The target is a DUF99 family protein from a Candidatus Bathyarchaeota archaeon.

Target sequence: MKQVHISQVKPEFRSIGVTAHRINEKLLIVGVVYRGKDIIDGVVSQVTSVGLGDGIADMLCESKHHGQVRIIILDEAMLPEPVSVENLWEETEKPVLLFSKSMEVDPKYLFEYKERVVRAAGIDEDSARRVLDRIYCESGIEAIRMSDIILRNIVRLHNV

Starting binder: MRAKLSPEKREQLERAFMQLLEDIADSGNSEELLDFISELLYKFFTGSKYDKKTAKSVKGLLRKMFKALRAGDIEGFRKAFDRFADVL

Structure prediction before any mutation:
């Protein structure tokens, strides 16, 4: 598959921020679709036992948002297990940005953004920086923050 | 579902919903987020079919709970929650 090149990030640029939590032997996955940095277009979820990467791909590809979502945003701190950004890109046909937990270097497709290490698949570094410039605010990525808020509360409700 | 919850479990559920709605309010989001979340809560809690009429009632009750909480109307919140719990 060819990498995505983005010369201009339009105001309607849609991203999905995904977080996940293990409940018993299954994964609860939540994704929040944002237009730019501040408008929510949707919330999607999946409960799965097939693994995190496949679960995210199933959730997005089965949603009504797959055609309009331009990029998947992940944060290792908000995931219960590793995910292959390359496999996720291949399965969804959407580029993936993953913020790393640590400063440990994985030499493939790494760059630094605002003192965070980012791993990319399906998008070149300059294009990824342009996307992040549009969607990264002082609190980080809103789609991730909101996804985490929703996920934590669903887990709380489950545990009652 | 009402008949199967102890008073302690019902109170815990009420507090968990209050926390959810407060977190949404603190996030700076609008009532439109409640619409997206209502479908997710539906799927998560029931695992089964609700008809279109029940889904509309759940959404309406979530909005009532949110508005009561924003207004500091604890009794209004509690009444809406009780109806919500009866639907689930």
């Amino acid at each position: 598959m060819k990498q995505v090149h983005i010369s201009q990030v339009k105001p309607e640029f849609r991203s999905i921020g995904v977080t996940a939590h293990r409940i018993n032997e299954k994964l609860l996955i939540v994704g929040v679709v944002y237009r730019g940095k501040d408008i929510i277009d949707g919330v999607v979820s999946q409960v799965t036992s097939v693994g995190l990467g496949d679960g995210i791909a199933d959730m997005l590809c089965e949603s009504k948002h797959h055609g309009q979502v331009r990029i998947i945003i992940l944060d290792e701190a908000m995931l219960p297990e590793p995910v292959s950004v390359e496999n996720l890109w291949e399965e969804t046909e959407k580029p993936v940005l993953l913020f790393s937990k640590s400063m440990e270097v994985d030499p493939k497709y790494l760059f630094e953004y605002k003192e965070r290490v980012v791993r990319a698949a399906g998008i070149d570094e300059d294009s990824a920086r342009r996307v992040l410039d549009r969607i990264y605010c002082e609190s980080g990525i809103e789609a991730i923050r909101m996804s985490d808020i929703i996920l934590r509360n669903i887990v709380r409700l489950h545990n009652v | 579902m009402r008949a199967k919850l102890s008073p302690e479990k019902r109170e815990q559920l009420e507090r968990a919903f209050m926390q959810l709605l407060e977190d949404i309010a603190d996030s700076g989001n609008s009532e439109e987020l409640l619409d997206f979340i209502s479908e997710l809560l539906y799927k998560f809690f029931t695992g089964s079919k609700y008809d279109k009429k029940t889904a509309k009632s759940v959404k309406g009750l979530l909005r009532k709970m949110f508005k009561a909480l924003r207004a500091g109307d604890i009794e209004g919140f509690r009444k809406a929650f009780d109806r919500f719990a009866d639907v689930l």

All structures and effects here come from computed predictions, and none is measured.

Against the starting design, the variant with binder mutations L20→Q and F36→A likely loses on predicted binding. Binder F36 lies across target I40, D41, G42 and V43, whereas alanine reaches only V43. Q20 still hydrogen-bonds to target N153, but the binder shifts, so either mutation could be responsible.

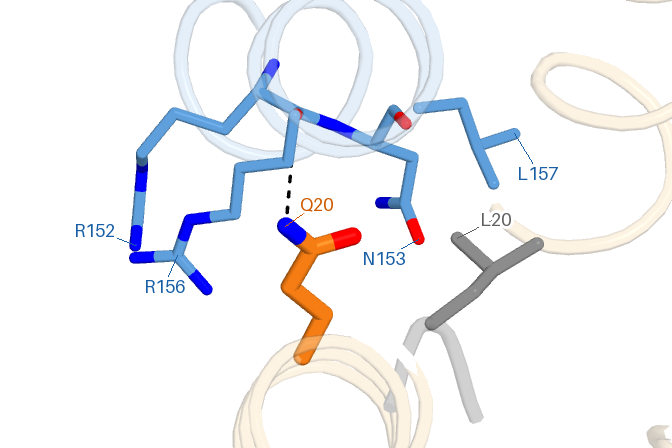
L20→Q near target N153, R156 and L157, with the old side chain gray, the new one orange and target residues blue. Each close-up shows one of several predicted models, with close polar atoms joined by dashes; the text counts only contacts that most of the models share.

One would expect the F44→L and G47→T variant, compared with the running best, to bind much more weakly. Binder F44, on the second helix, meets target I154 and H158, and the smaller leucine keeps only I154. Loop position 47 has no lasting target contact either way, though replacing a glycine could strain the backbone.

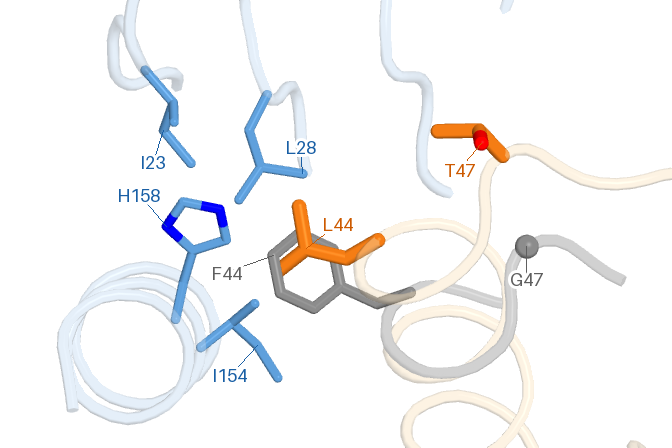
F44→L and G47→T, with target L28, I154 and H158.

With D23→E and F44→L in place, the binder is predicted to bind far worse. The longer E23 keeps the hydrogen bond to target N153 and adds contact with target I149, while L44 again misses target H158. The recurrence casts suspicion on F44→L without isolating it.

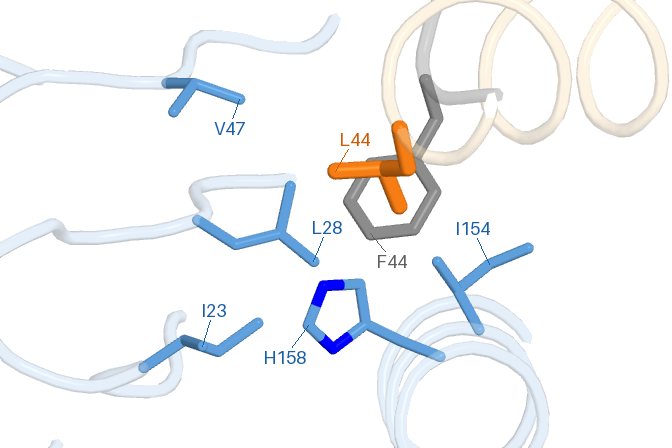
F44→L, with target V47, I154 and H158.

When it comes to L20→F and E32→R, predicted binding gets much better. On the first helix, leucine touches only target N153, whereas the broader phenylalanine also covers the hydrophobic I150, I154 and L157. On the second, E32 has no stable target contact, but R32 forms a salt bridge with target D41 and a hydrogen bond to the target I40 backbone, despite the like charge of target R35 nearby. Both mutations may contribute, and this variant becomes the running best.

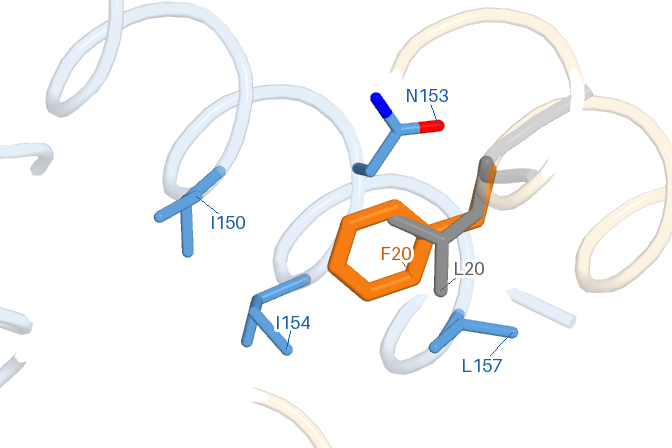
L20→F, with target I150, N153, I154 and L157.

The pair A16→G and R32→K is predicted to leave the interaction about as it is. Glycine only grazes target R156 and L157, where alanine makes firmer contact. Lysine rests against target I40 but lacks arginine's salt bridge and hydrogen bond, suggesting that neither is essential. The running best keeps A16 and R32.

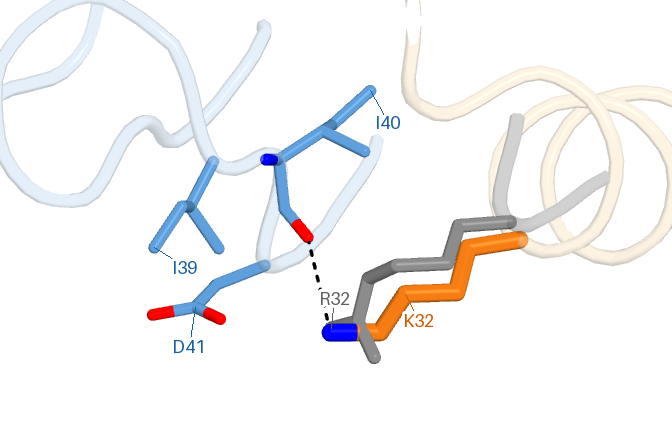
R32→K, with target I39, I40 and D41.

Next come A16→G and F36→I. Modelled binding is greatly diminished by them. Isoleucine keeps target I40, G42 and V43 but loses D41, and binder F20 slips off target I154. Since A16→G is tolerated in the previous variant, the likelier cause is trading a flat ring for a branched side chain at position 36.

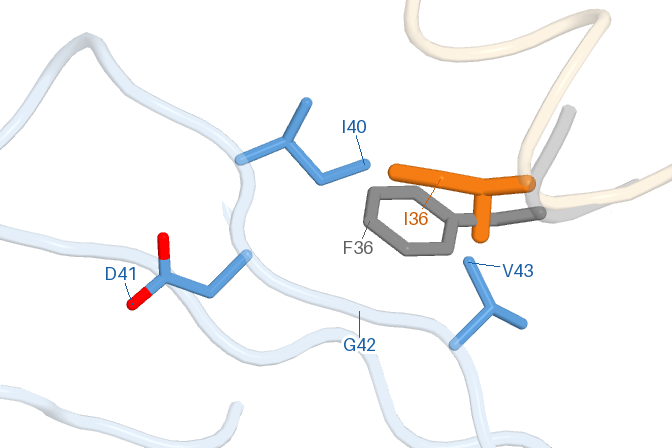
F36→I, with target I40, D41, G42 and V43.

Against the running best, F36→I with L41→F likely loses on computed binding by a wide margin. Binder I36 now holds only target G42 and V43. Binder F41 makes fuller contact with target L157 than leucine does, but F20 again loses target I154. A new ring at 41 does not appear to make up for the one removed at 36.

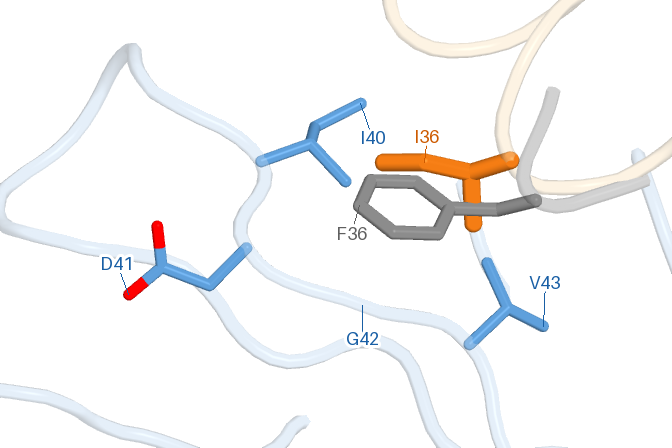
F36→I, with target I40, D41, G42 and V43.

One would expect the F20→Q and D23→Q variant to bind far more weakly than the running best. It cannot be placed reliably on the target, so its contacts are unknown. The mutations remove the ring covering target I150, I154 and L157 and replace the aspartate bonded to target N153. A polar glutamine is probably a poor match for that hydrophobic patch.

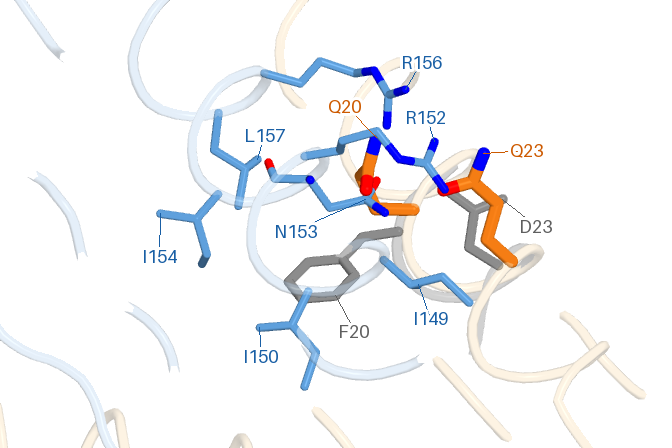
F20→Q and D23→Q laid onto the earlier design's pose, with target I150, N153, I154 and L157.

With Q12→R and F20→L, the binder is predicted to bind worse. Position 12 only brushes target V160 with either residue. Leucine keeps its contact with target N153 but gives up I150, I154 and L157, and binder R32 loses its salt bridge, although binder D23 gains one with target R156. The lost hydrophobic coverage is the likeliest explanation.

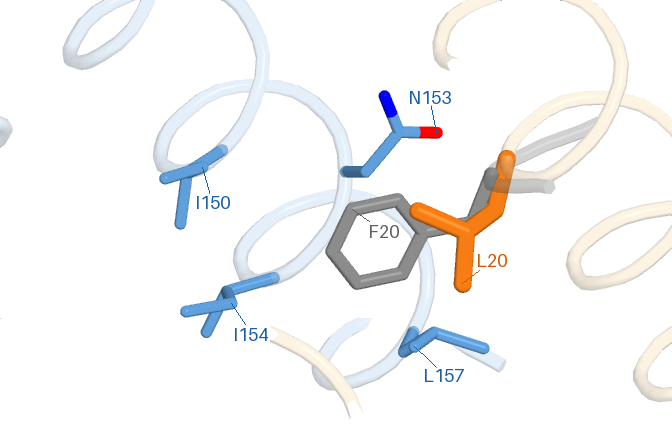
F20→L, with target I150, N153, I154 and L157.

As for F20→V and D23→S, predicted binding gets much worse. Serine preserves the hydrogen bond to target N153. The short valine touches target N153 and L157 but falls short of I150 and I154, and the R32 salt bridge goes too. This fits a need for bulk at position 20, although D23→S may share the cost.

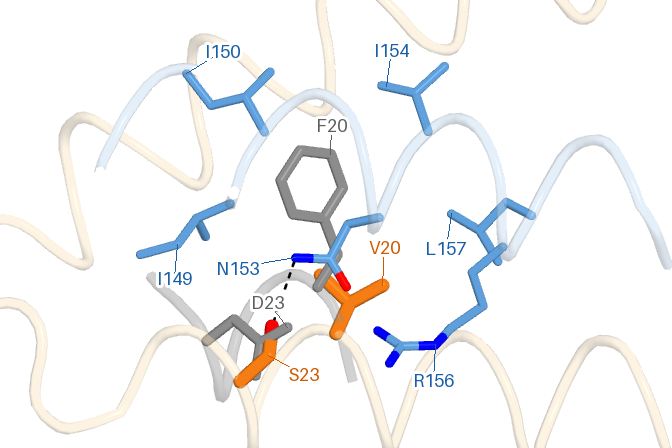
F20→V and D23→S, with target I150, N153, I154 and L157.

Together, L40→M and F44→M leave the computed interaction roughly unchanged. Binder M40 extends beyond target I154 to S45 and I150, while M44 keeps target I154 and loses H158. The flexible methionines may offset each other, and the H158 contact seems dispensable in this setting. Neither mutation is carried forward.

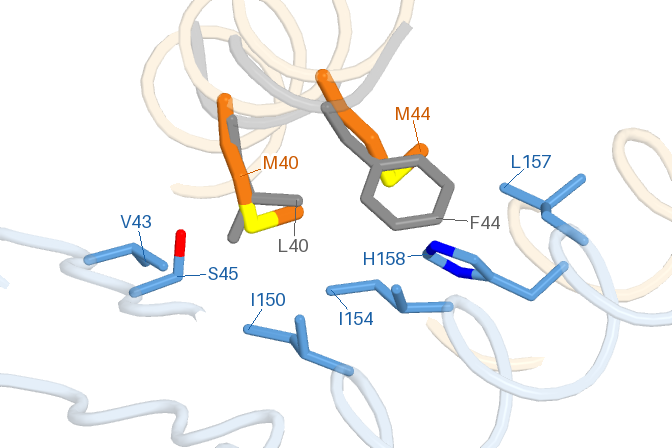
L40→M and F44→M, with target S45, I150, I154 and H158.

Here the mutations are K9→E and A16→H, and predicted binding falls sharply. Binder K9 leans on target V160, which glutamate scarcely reaches. Histidine keeps target R156 but trades L157 for V160. It may be too bulky where alanine and glycine fit, or the new negative charge may be unwelcome near the target's C-terminus.

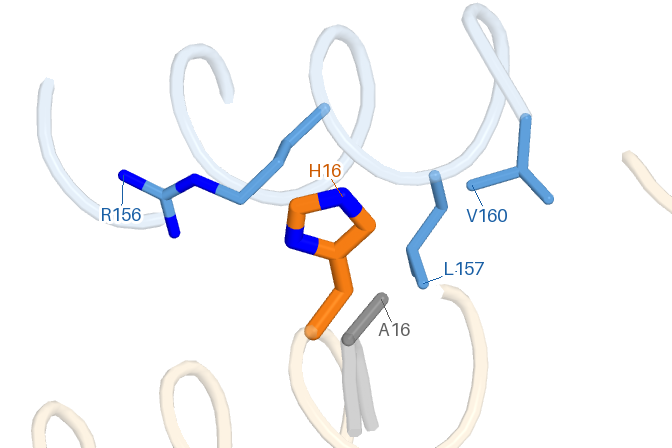
A16→H, with target R156, L157 and V160.

Against the running best, G28→A with S38→G likely wins on predicted binding. Neither binder position holds a lasting target contact before or after, so direct contacts do not explain the gain. Next to position 28, binder N29 now lies against target I39 and hydrogen-bonds to the target I40 backbone, while binder S27 loosens from target M146. The loop may have settled differently. This variant becomes the running best.

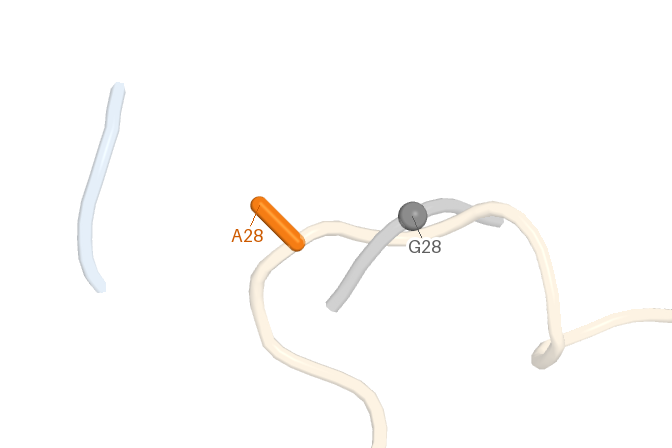
G28→A, with no target residue close enough to be drawn.

One would expect the F36→L and F44→L variant to bind more weakly than the running best. L36 loses target D41, and binder R32 loses its salt bridge to that residue. F44 spans target V47, I154 and H158, whereas L44 only skims I154. Leucine is hydrophobic but seems to cover too little surface at one or both sites.

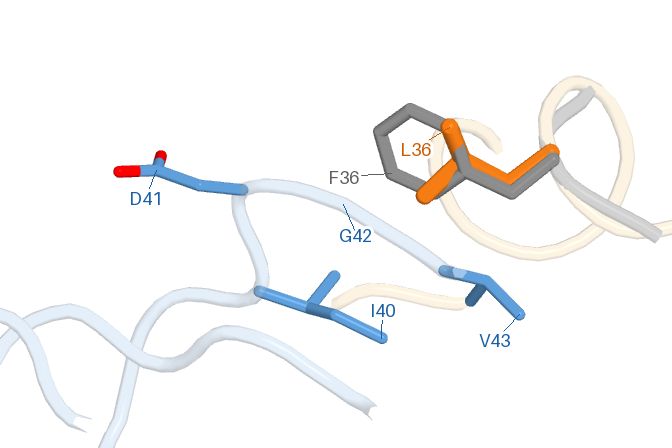
F36→L, with target I40, D41, G42 and V43.

With S27→A and F36→L, the binder is expected to bind worse. A27 sits closer against target M146 and gains a backbone hydrogen bond to target R145. However, L36 loses target I40 and D41, and binder N29 lets go of the target strand from D38 to I40. The losses along this strand probably outweigh the gains.

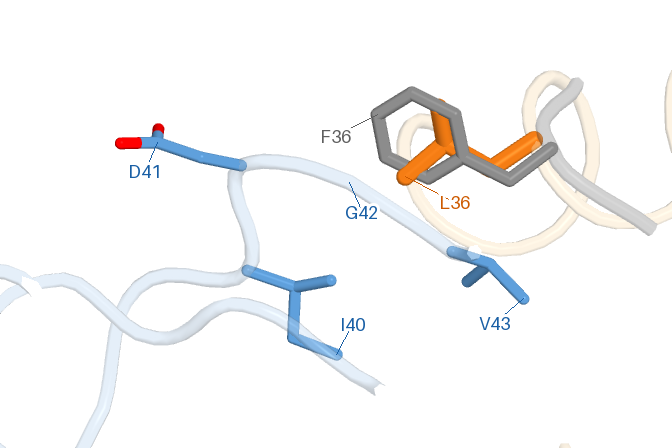
F36→L, with target I40, D41, G42 and V43.

The best design overall carries L20→F, G28→A, E32→R and S38→G. It has a confidently modelled interface and is predicted to bind far better than the start.

Final binder: MRAKLSPEKREQLERAFMQFLEDIADSANSERLLDFIGELLYKFFTGSKYDKKTAKSVKGLLRKMFKALRAGDIEGFRKAFDRFADVL

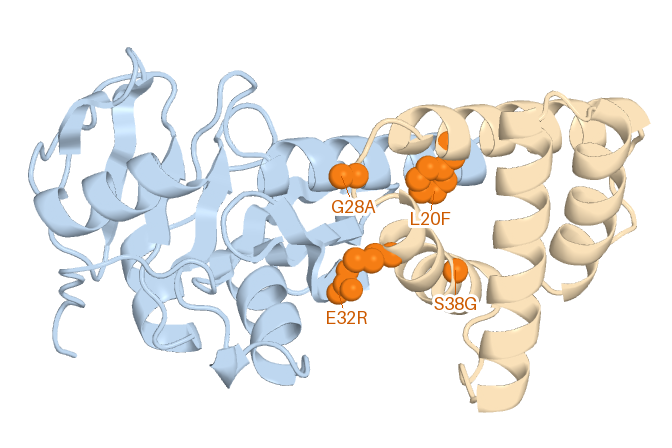
The final complex, with the target pale blue, the binder pale orange and side chains that differ from the start as orange spheres.

The predictions favor phenylalanine at binder positions 20, 36 and 44. F20 covers the target helix around I150, N153 and L157, F36 lies along the target strand from I40 to V43, and F44 meets target V47, I154 and H158. Hydrophobic binder residues L13, F17, L33, L40 and F45 complete the surface. Around it, the favored design has a small residue at 16, D23 bonded to target N153, N29 bonded to the target strand's backbone, and arginine at 32 facing target D41, where lysine also appears acceptable.

The predictions argue against smaller or polar residues at 20, alanine, isoleucine or leucine at 36, leucine at 44, and E9 combined with H16. Methionine at 44 is tolerated alongside M40. Because every variant changes two positions, these preferences rest on recurring patterns and not on isolated effects.